Scientist: What is the starting design, and how does it sit? The target is a HIT domain-containing protein, possibly just one domain of it: MGEATLFERIVEGSLPSHPVARGQGWYAFLDVFPRRPGHTLVVPERGVPRLADLGPEERRLLMDGVAEAQRRLSAVFDTEDFLVLIHDGAGAGQEVPHVHVHVLPRTPGDGGHALPFLWPDSQGGRADDEELAAWSQDLVKA

The starting minibinder is: QLSEAEKIELLVKLAERLRSLARGAGPDDPDAAERRMESLVADFFDSLGGDSSEDLYLAAYALMAFEEPVDELRRRRRQ

Modelled complex:
């Protein structure tokens, strides 16, 4: 008997939310602290903190939910472009221990930034090929 | 200090009580129901203790759990 997460209570209807869509195995609702208009969270019904803790079918259904959220957001916010990201684990910035996919509509001039600005001190130059090969060799064997 | 799981369950119980108070309010005493609902939300805020990101989320959902039934109560008065 595990403790229910905040998002499990929202999915089951014990707590209110601003819905975007619902489908088999997933629920999409508006973030109450949006980074942009339309900032949406898409969650699996089961409250596990890590993407890898979901089964393959649960992960597939979650991505179906992301696609449906994108379709609905496109209709309202007049864009086909999104930032889609997951903070997978508390050390990566996950604040609720329940997988949630952020879907943020993007438009030209919206003030948002691409991946390089997540680490502003990173130089972003071409990587050392020898280092990449060594990492690749280790990762392939894992 | 309350665990995050305890805070979540208090919030669920708060949401249930707010809906119950709004639905149980008679036509002659909607202001009393609303004041009682406000008091319950204030008590919940006192139990949060901090300004962590999760406490802020819980506070936002508590306000939503208050506003939805209060709006319904106010609409019935206008009918």
């Amino acid at each position: 008997m595990g403790e229910a997460t905040l998002f499990e209570r929202i999915v089951e209807g014990s707590l209110p939310s601003h819905p975007v869509a619902r489908g088999q195995g997933w629920y999409a609702f508006l973030d109450v602290f949006p980074r942009r208009p339309g900032h949406t969270l898409v969650v699996p019904e089961r409250g596990v903190p890590r993407l890898a803790d979901l089964g393959p079918e649960e992960r597939r259904l979650l991505m179906d939910g992301v696609a449906e959220a994108q379709r609905r957001l496109s209709a309202v916010f007049d864009t086909e472009d999104f930032l889609v990201l997951i903070h997978d684990g508390a050390g990566a910035g996950q604040e609720v221990p329940h997988v949630h996919v952020h879907v943020l509509p993007r438009t030209p001039g919206d003030g948002g930034h691409a991946l390089p600005f997540l680490w502003p001190d990173s130089q972003g130059g071409r990587a050392d090929d020898e280092e990449l090969a060594a990492w690749s060799q280790d990762l392939v064997k894992a | 200090q309350l665990s995050e799981a305890e805070k979540i369950e208090l919030l669920v119980k708060l949401a249930e009580r707010l809906r119950s108070l709004a639905r149980g309010a008679g036509p002659d005493d909607p202001d009393a129901a609303e004041r009682r609902m406000e008091s319950l939300v204030a008590d919940f805020f006192d139990s949060l203790g901090g300004d962590s990101s999760e406490d802020l989320y819980l506070a936002a959902y508590a306000l939503m759990a208050f506003e939805e039934p209060v709006d319904e109560l106010r609409r019935r008065r206008r009918q």

Colleague: Nothing here has been made or tested; structures and binding effects alike are predictions. The binder uses two helices. On helix 1, A5, I8, L11 and V12 pack along the target's stretch from E3 to L15, and E9 forms a salt bridge with target R9. On helix 3, L56, Y57, A60 and Y61 cover target V32 and F33, while M64 and A65 meet target P16. Binder Y57 and S53 hydrogen-bond to target D31 and E95, respectively.

Scientist: Taking the best design so far as the parent each time, how should the binder mutant I8→K/E9→I rank?

Colleague: Far below the parent in predicted binding. I8 packed against target T5 and L6, and E9 paired with target R9. The mutant has no reliable pose, so I can only infer that adding charge at a hydrophobic contact, removing the acid, or both, is costly.

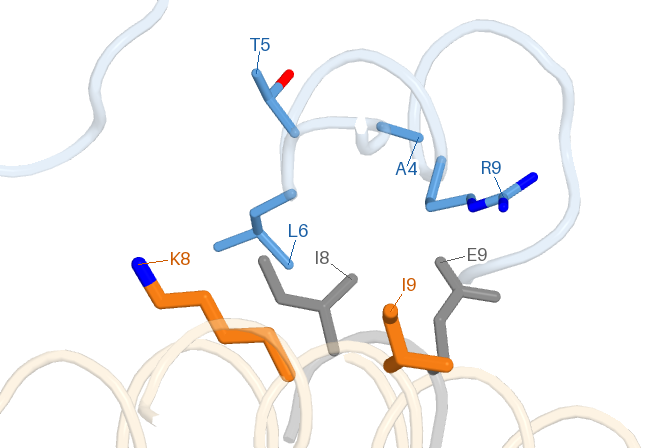
I8→K/E9→I overlaid on the parent's pose near target T5, L6 and R9, with old side chains gray, new ones orange and target residues blue. Here and below, any dashes link polar atoms that lie close in one sampled model; the description keeps to bonds found in a majority of the models.

Scientist: Should I prioritize Y57→V/Y61→T?

Colleague: No, predicted binding falls sharply. Valine keeps target F33 but loses V32 and the D31 hydrogen bond. Threonine meets target L15 and P16, giving up L6, I10 and V32. These short side chains probably cannot cover what the rings did.

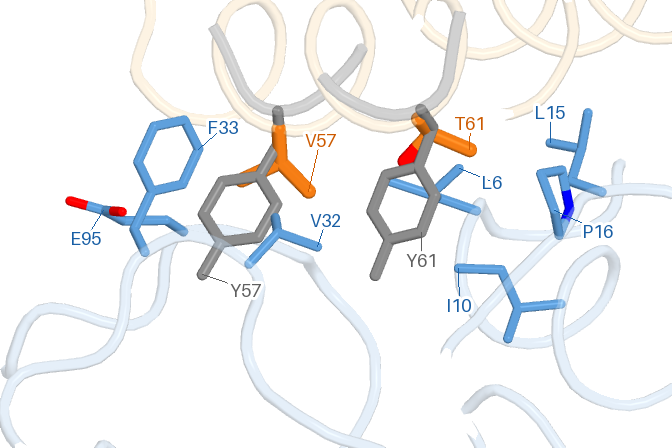
Y57→V/Y61→T with target L6, I10, P16, V32 and F33.

Scientist: What is your estimate for I8→F/M64→L?

Colleague: Binding weakens greatly, by this estimate. I8 lay against target T5 and L6, and M64 along P16, S17 and H18. Both replacements are hydrophobic, so shape may be the trouble, but no dependable pose emerges to show it.

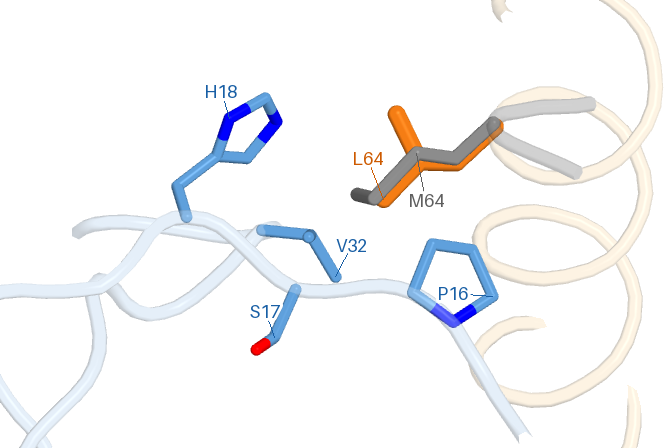
M64→L beside target P16, S17 and H18.

Scientist: Does L48→I/L56→R reduce binding?

Colleague: No, it increases predicted binding, and this becomes the parent. Loop position 48 makes no lasting contact either way. Arginine keeps leucine's packing on target F33 and adds a salt bridge to E95, a plausible but unisolated source of the gain. Binder Y57 also switches its hydrogen bond from target D31 to E95.

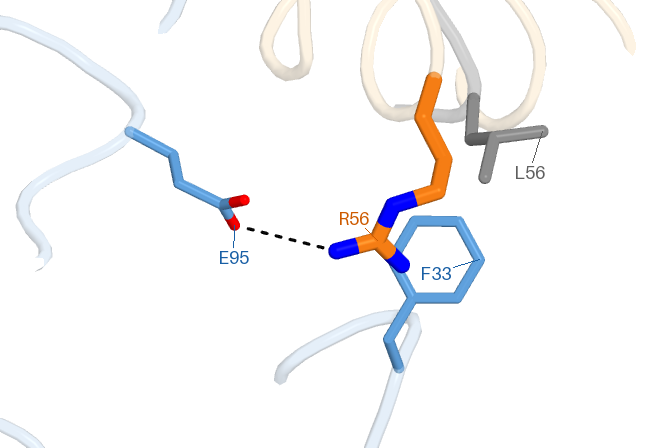
L56→R with target F33 and E95.

Scientist: Is the binder worse after G24→A/L63→E?

Colleague: No, it is expected to bind about the same, so the parent stays. Neither position, on helices 1 and 3, consistently touches the target before or after.

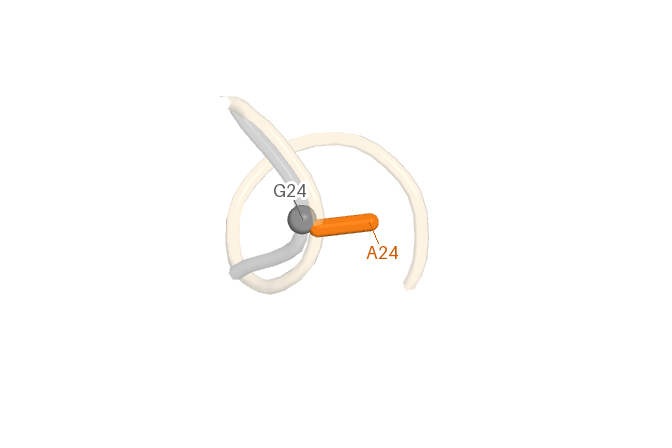
G24→A, with no target residue near enough to draw.

Scientist: If we swap in A5→S/G24→A, does it hold on differently?

Colleague: Not really, as modelled. Serine, nearly as small as alanine, still rests against target E3, and position 24 remains out of contact.

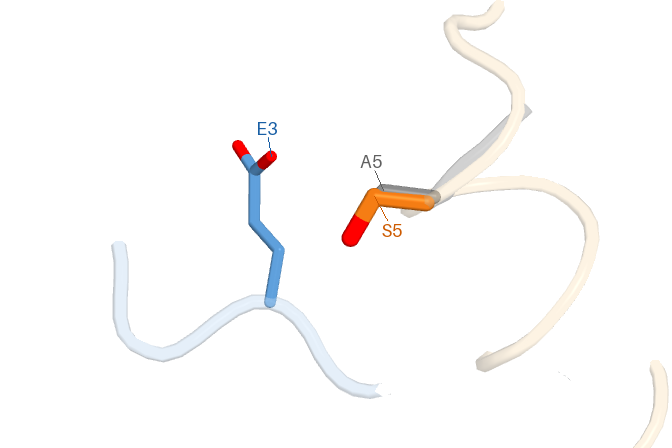
A5→S beside target E3.

Scientist: Where does S53→G/L58→I rank?

Colleague: Above the parent in predicted binding, so both mutations carry forward. On helix 3, position 53 now only grazes target E95, and position 58 only grazes L6. Binder Y57 leaves E95 to pack against and hydrogen-bond with target D31. That repositioning may help, though the looser contacts themselves explain no gain. In this new parent, R56 keeps target F33 but no longer shows its salt bridge.

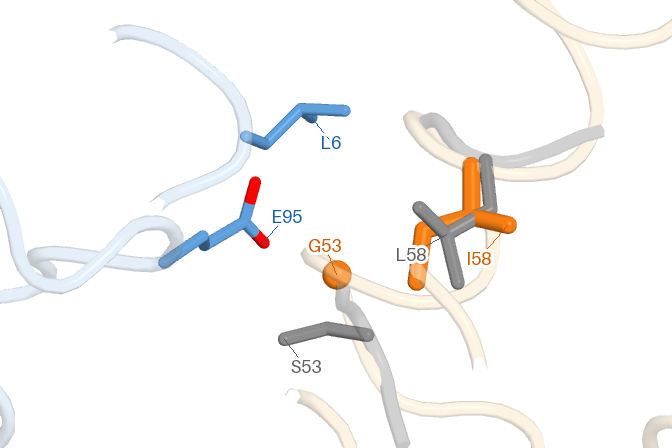
S53→G/L58→I with target L6 and E95.

Scientist: Is G50→P/M64→V worth prioritizing?

Colleague: No, predicted binding falls. Valine retains target P16 and H18 but loses S17, perhaps lacking methionine's reach. Position 50 stays out of contact, although proline could strain its loop.

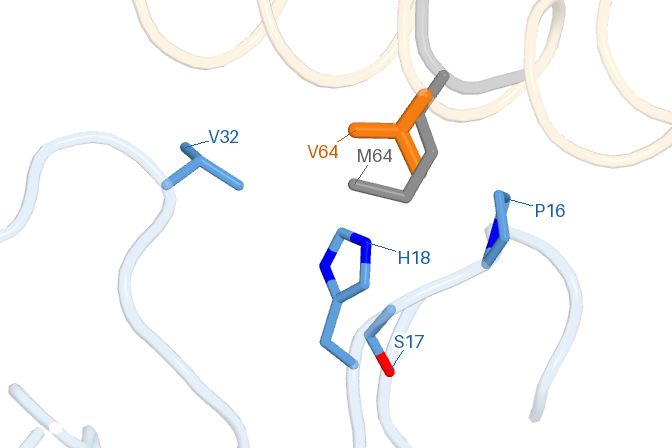
M64→V with target P16, S17 and H18.

Scientist: Does A5→S/R23→E strengthen, weaken or preserve binding?

Colleague: It preserves it, by this estimate, and we keep the parent. Position 5's contact with target E3 becomes marginal, and the charge reversal on helix 1 lies away from the interface.

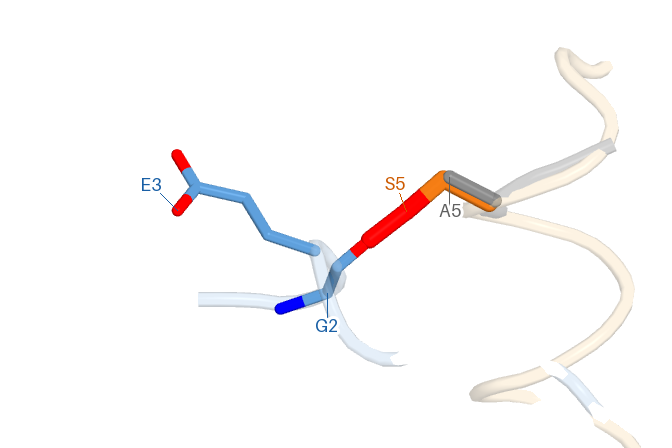
A5→S near target G2 and E3.

Scientist: Does A15→G/A60→K reduce binding?

Colleague: Yes, it is predicted to. Glycine loses alanine's faint touch on target S14 and L15 and may loosen helix 1. Lysine keeps target F33 and adds V32, but a long, charged side chain may suit that hydrophobic patch poorly.

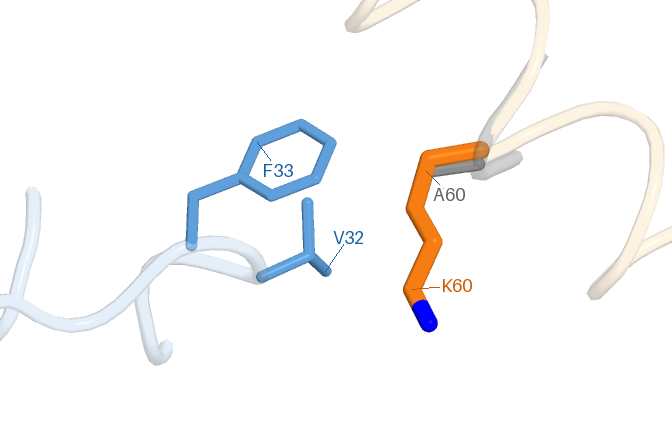
A60→K beside target V32 and F33.

Scientist: Is R56→N/Y61→H a worse binder than the parent?

Colleague: Yes, it binds worse in the prediction. Asparagine still meets target F33. Histidine keeps target I10 and V32 and even adds a hydrogen bond to the P16 backbone. The contacts do not explain the drop, though a smaller, more polar ring might cover hydrophobic surface less well.

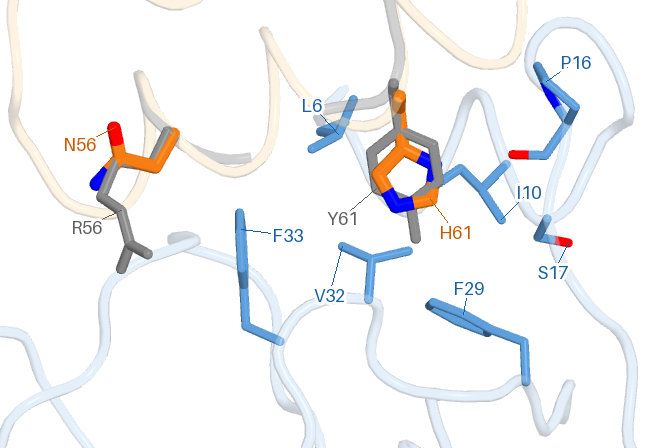
R56→N/Y61→H with target I10, P16, V32 and F33.

Scientist: Does E9→D/L11→A change its hold?

Colleague: Yes, it is predicted to lose much of it. Aspartate keeps the charge but, one carbon shorter, hardly reaches target R9, and the salt bridge goes. Alanine gives up leucine's packing on target L15. Reach may matter at both sites.

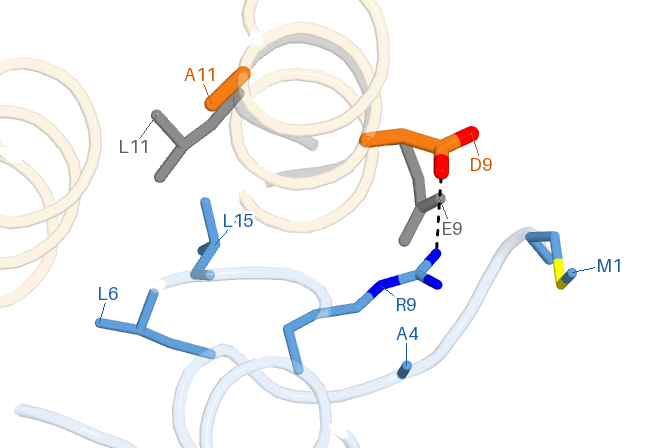
E9→D/L11→A with target R9 and L15.

Scientist: How should L11→M/M64→S rank?

Colleague: Far below the parent in computed binding. Position 11 still packs against target L15, whereas serine at 64 loses S17 and H18 and only brushes P16. I suspect that lost coverage, since the other replacements of M64 also came in poorer mutants.

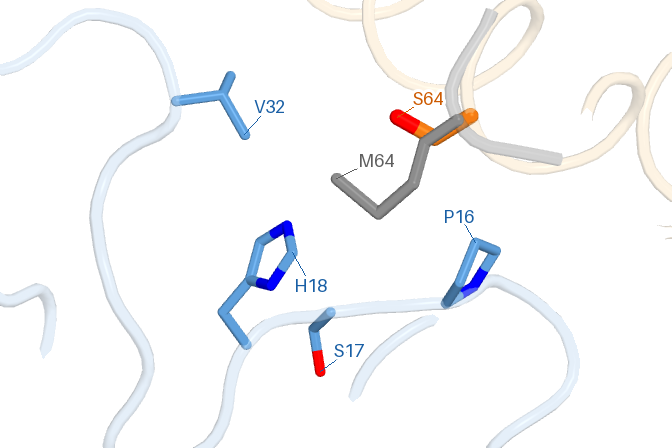
M64→S near target P16, S17 and H18.

Scientist: Should I prioritize R56→Q/E68→D?

Colleague: No particular reason to; predicted binding is essentially unchanged. Glutamine packs on target F33 as arginine did, and either acid at 68 just skims target P16. This parent apparently does not need a positive charge at 56.

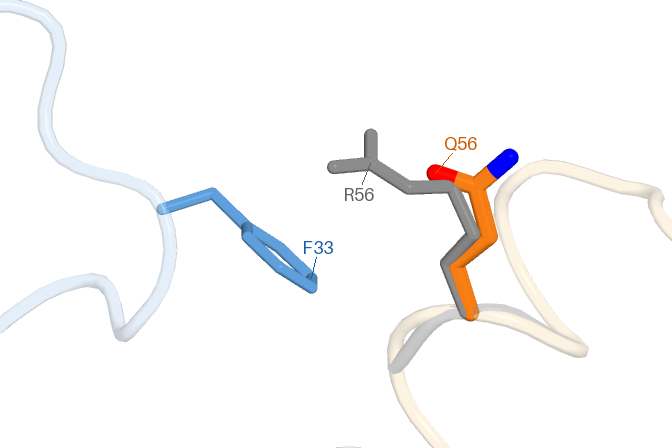
R56→Q beside target F33.

Scientist: What would you estimate for E9→L/R56→Y?

Colleague: Binding weakens, by this estimate. Tyrosine maintains the contact with target F33, but leucine cannot form a salt bridge with target R9 and scarcely meets it. Binder I8 also slips off target T5. The missing bridge is the likelier cause.

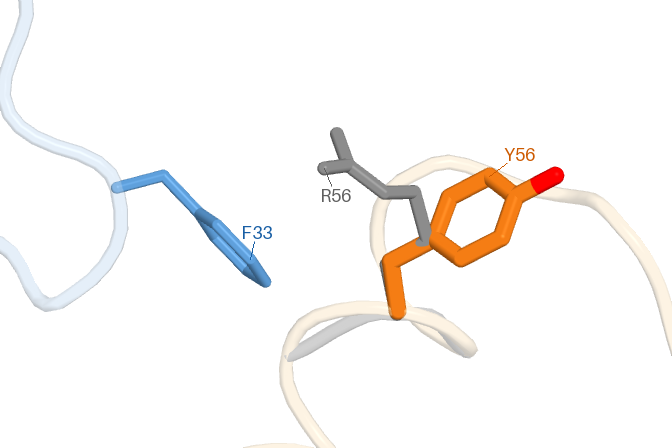
R56→Y beside target F33.

Scientist: Is binding reduced by E9→M/A60→E?

Colleague: Yes, the predicted reduction is large. Methionine loses target R9 altogether. Glutamate at 60 packs against target V32 and F33, as lysine did. With either charge appearing in a poorer mutant, I infer that this spot prefers something small and nonpolar, though the partner mutations cloud that.

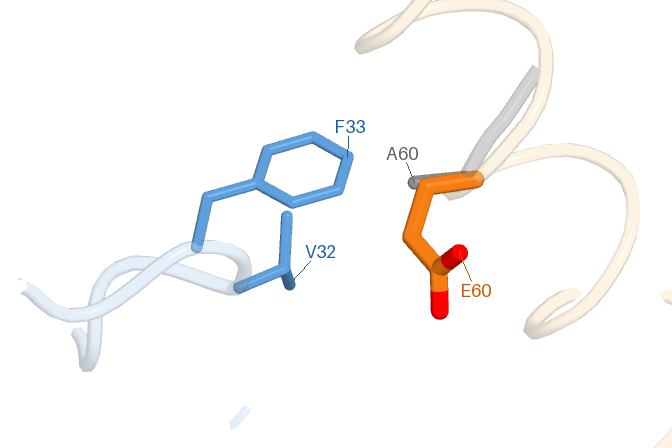
A60→E beside target V32 and F33.

Scientist: Is the binder worse after I8→F/I58→L?

Colleague: Yes, much worse, as modelled. Restoring leucine at 58 leaves the same faint contact with target L6. Phenylalanine at 8 abandons target T5 and L6 for R9 and L15. Meanwhile, binder E9 loses its salt bridge and binder V12 loses target R9 and S14, suggesting that the ring displaces its neighbours.

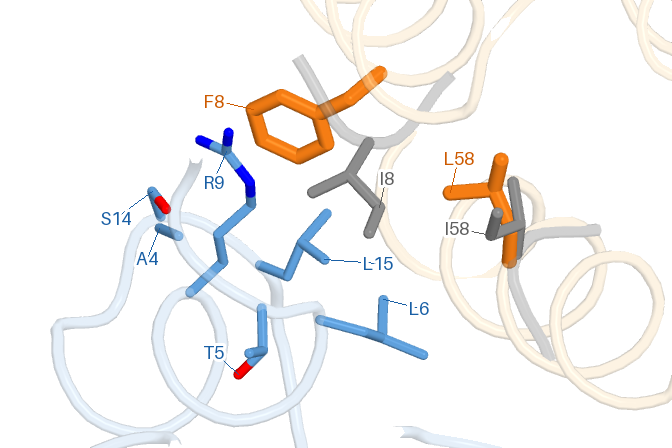
I8→F/I58→L with target T5, L6, R9 and L15.

Scientist: With E9→Y/E54→V, does it hold on any differently?

Colleague: Yes, its predicted hold is far weaker. Tyrosine makes no lasting contact in place of the bridge to target R9. Valine at 54 brushes only target E95 and V96, where glutamate also skimmed L6 and P97. Binder Y57 loses target D31 too, so both helices give up a polar anchor.

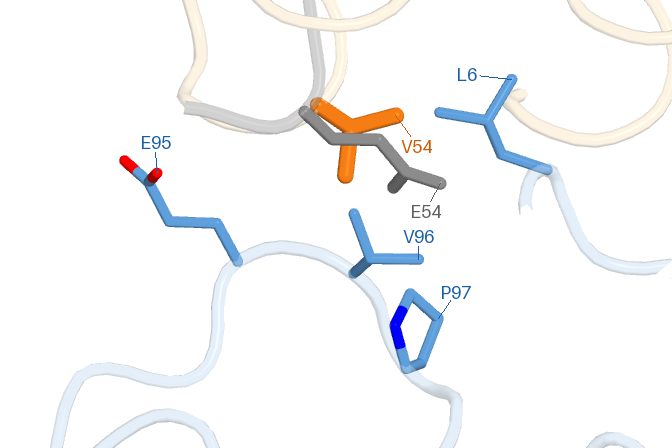
E54→V near target L6, E95, V96 and P97.

Scientist: Which design comes out best overall?

Colleague: The one carrying L48→I/S53→G/L56→R/L58→I, which has a confidently modelled interface and is predicted to bind better than the start: QLSEAEKIELLVKLAERLRSLARGAGPDDPDAAERRMESLVADFFDSIGGDSGEDRYIAAYALMAFEEPVDELRRRRRQ

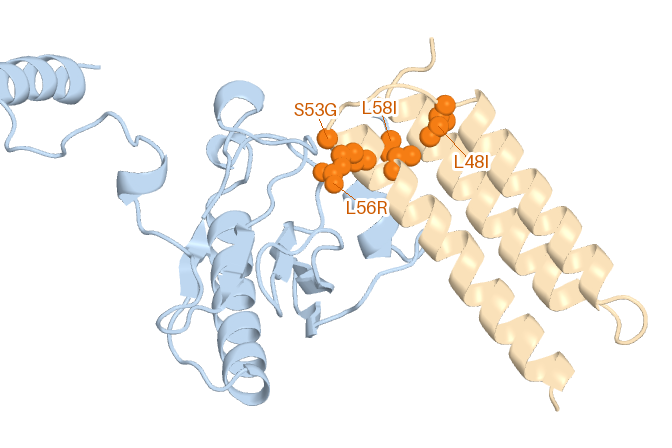
The final complex, with the target pale blue, the binder pale orange and side chains that differ from the start as orange spheres.

Scientist: So what does this target want from a binder?

Colleague: Mutations came in pairs, so individual preferences are inferences. On helix 1, the predictions favor glutamate at 9, long enough to pair with target R9; every mutant replacing it fared worse. Around it, they favor aliphatic side chains, with I8 against target T5 and L6, and L11 and V12 against target L15.

On helix 3, they favor tyrosine at 57 to hydrogen-bond with target D31 and cover V32 and F33, and tyrosine at 61 over target I10 and V32. They also favor a small alanine at 60 and a long, flexible methionine at 64 along target P16 to H18. Arginine or glutamine serves at 56 against target F33, and G53 with I58 is favored as a pair. Binder positions 5, 23, 24, 63 and 68 tolerate the changes tried.

The predictions argue against shortening or neutralizing E9, putting a ring or positive charge at 8, adding charged bulk at 60, and trimming the two tyrosines or M64.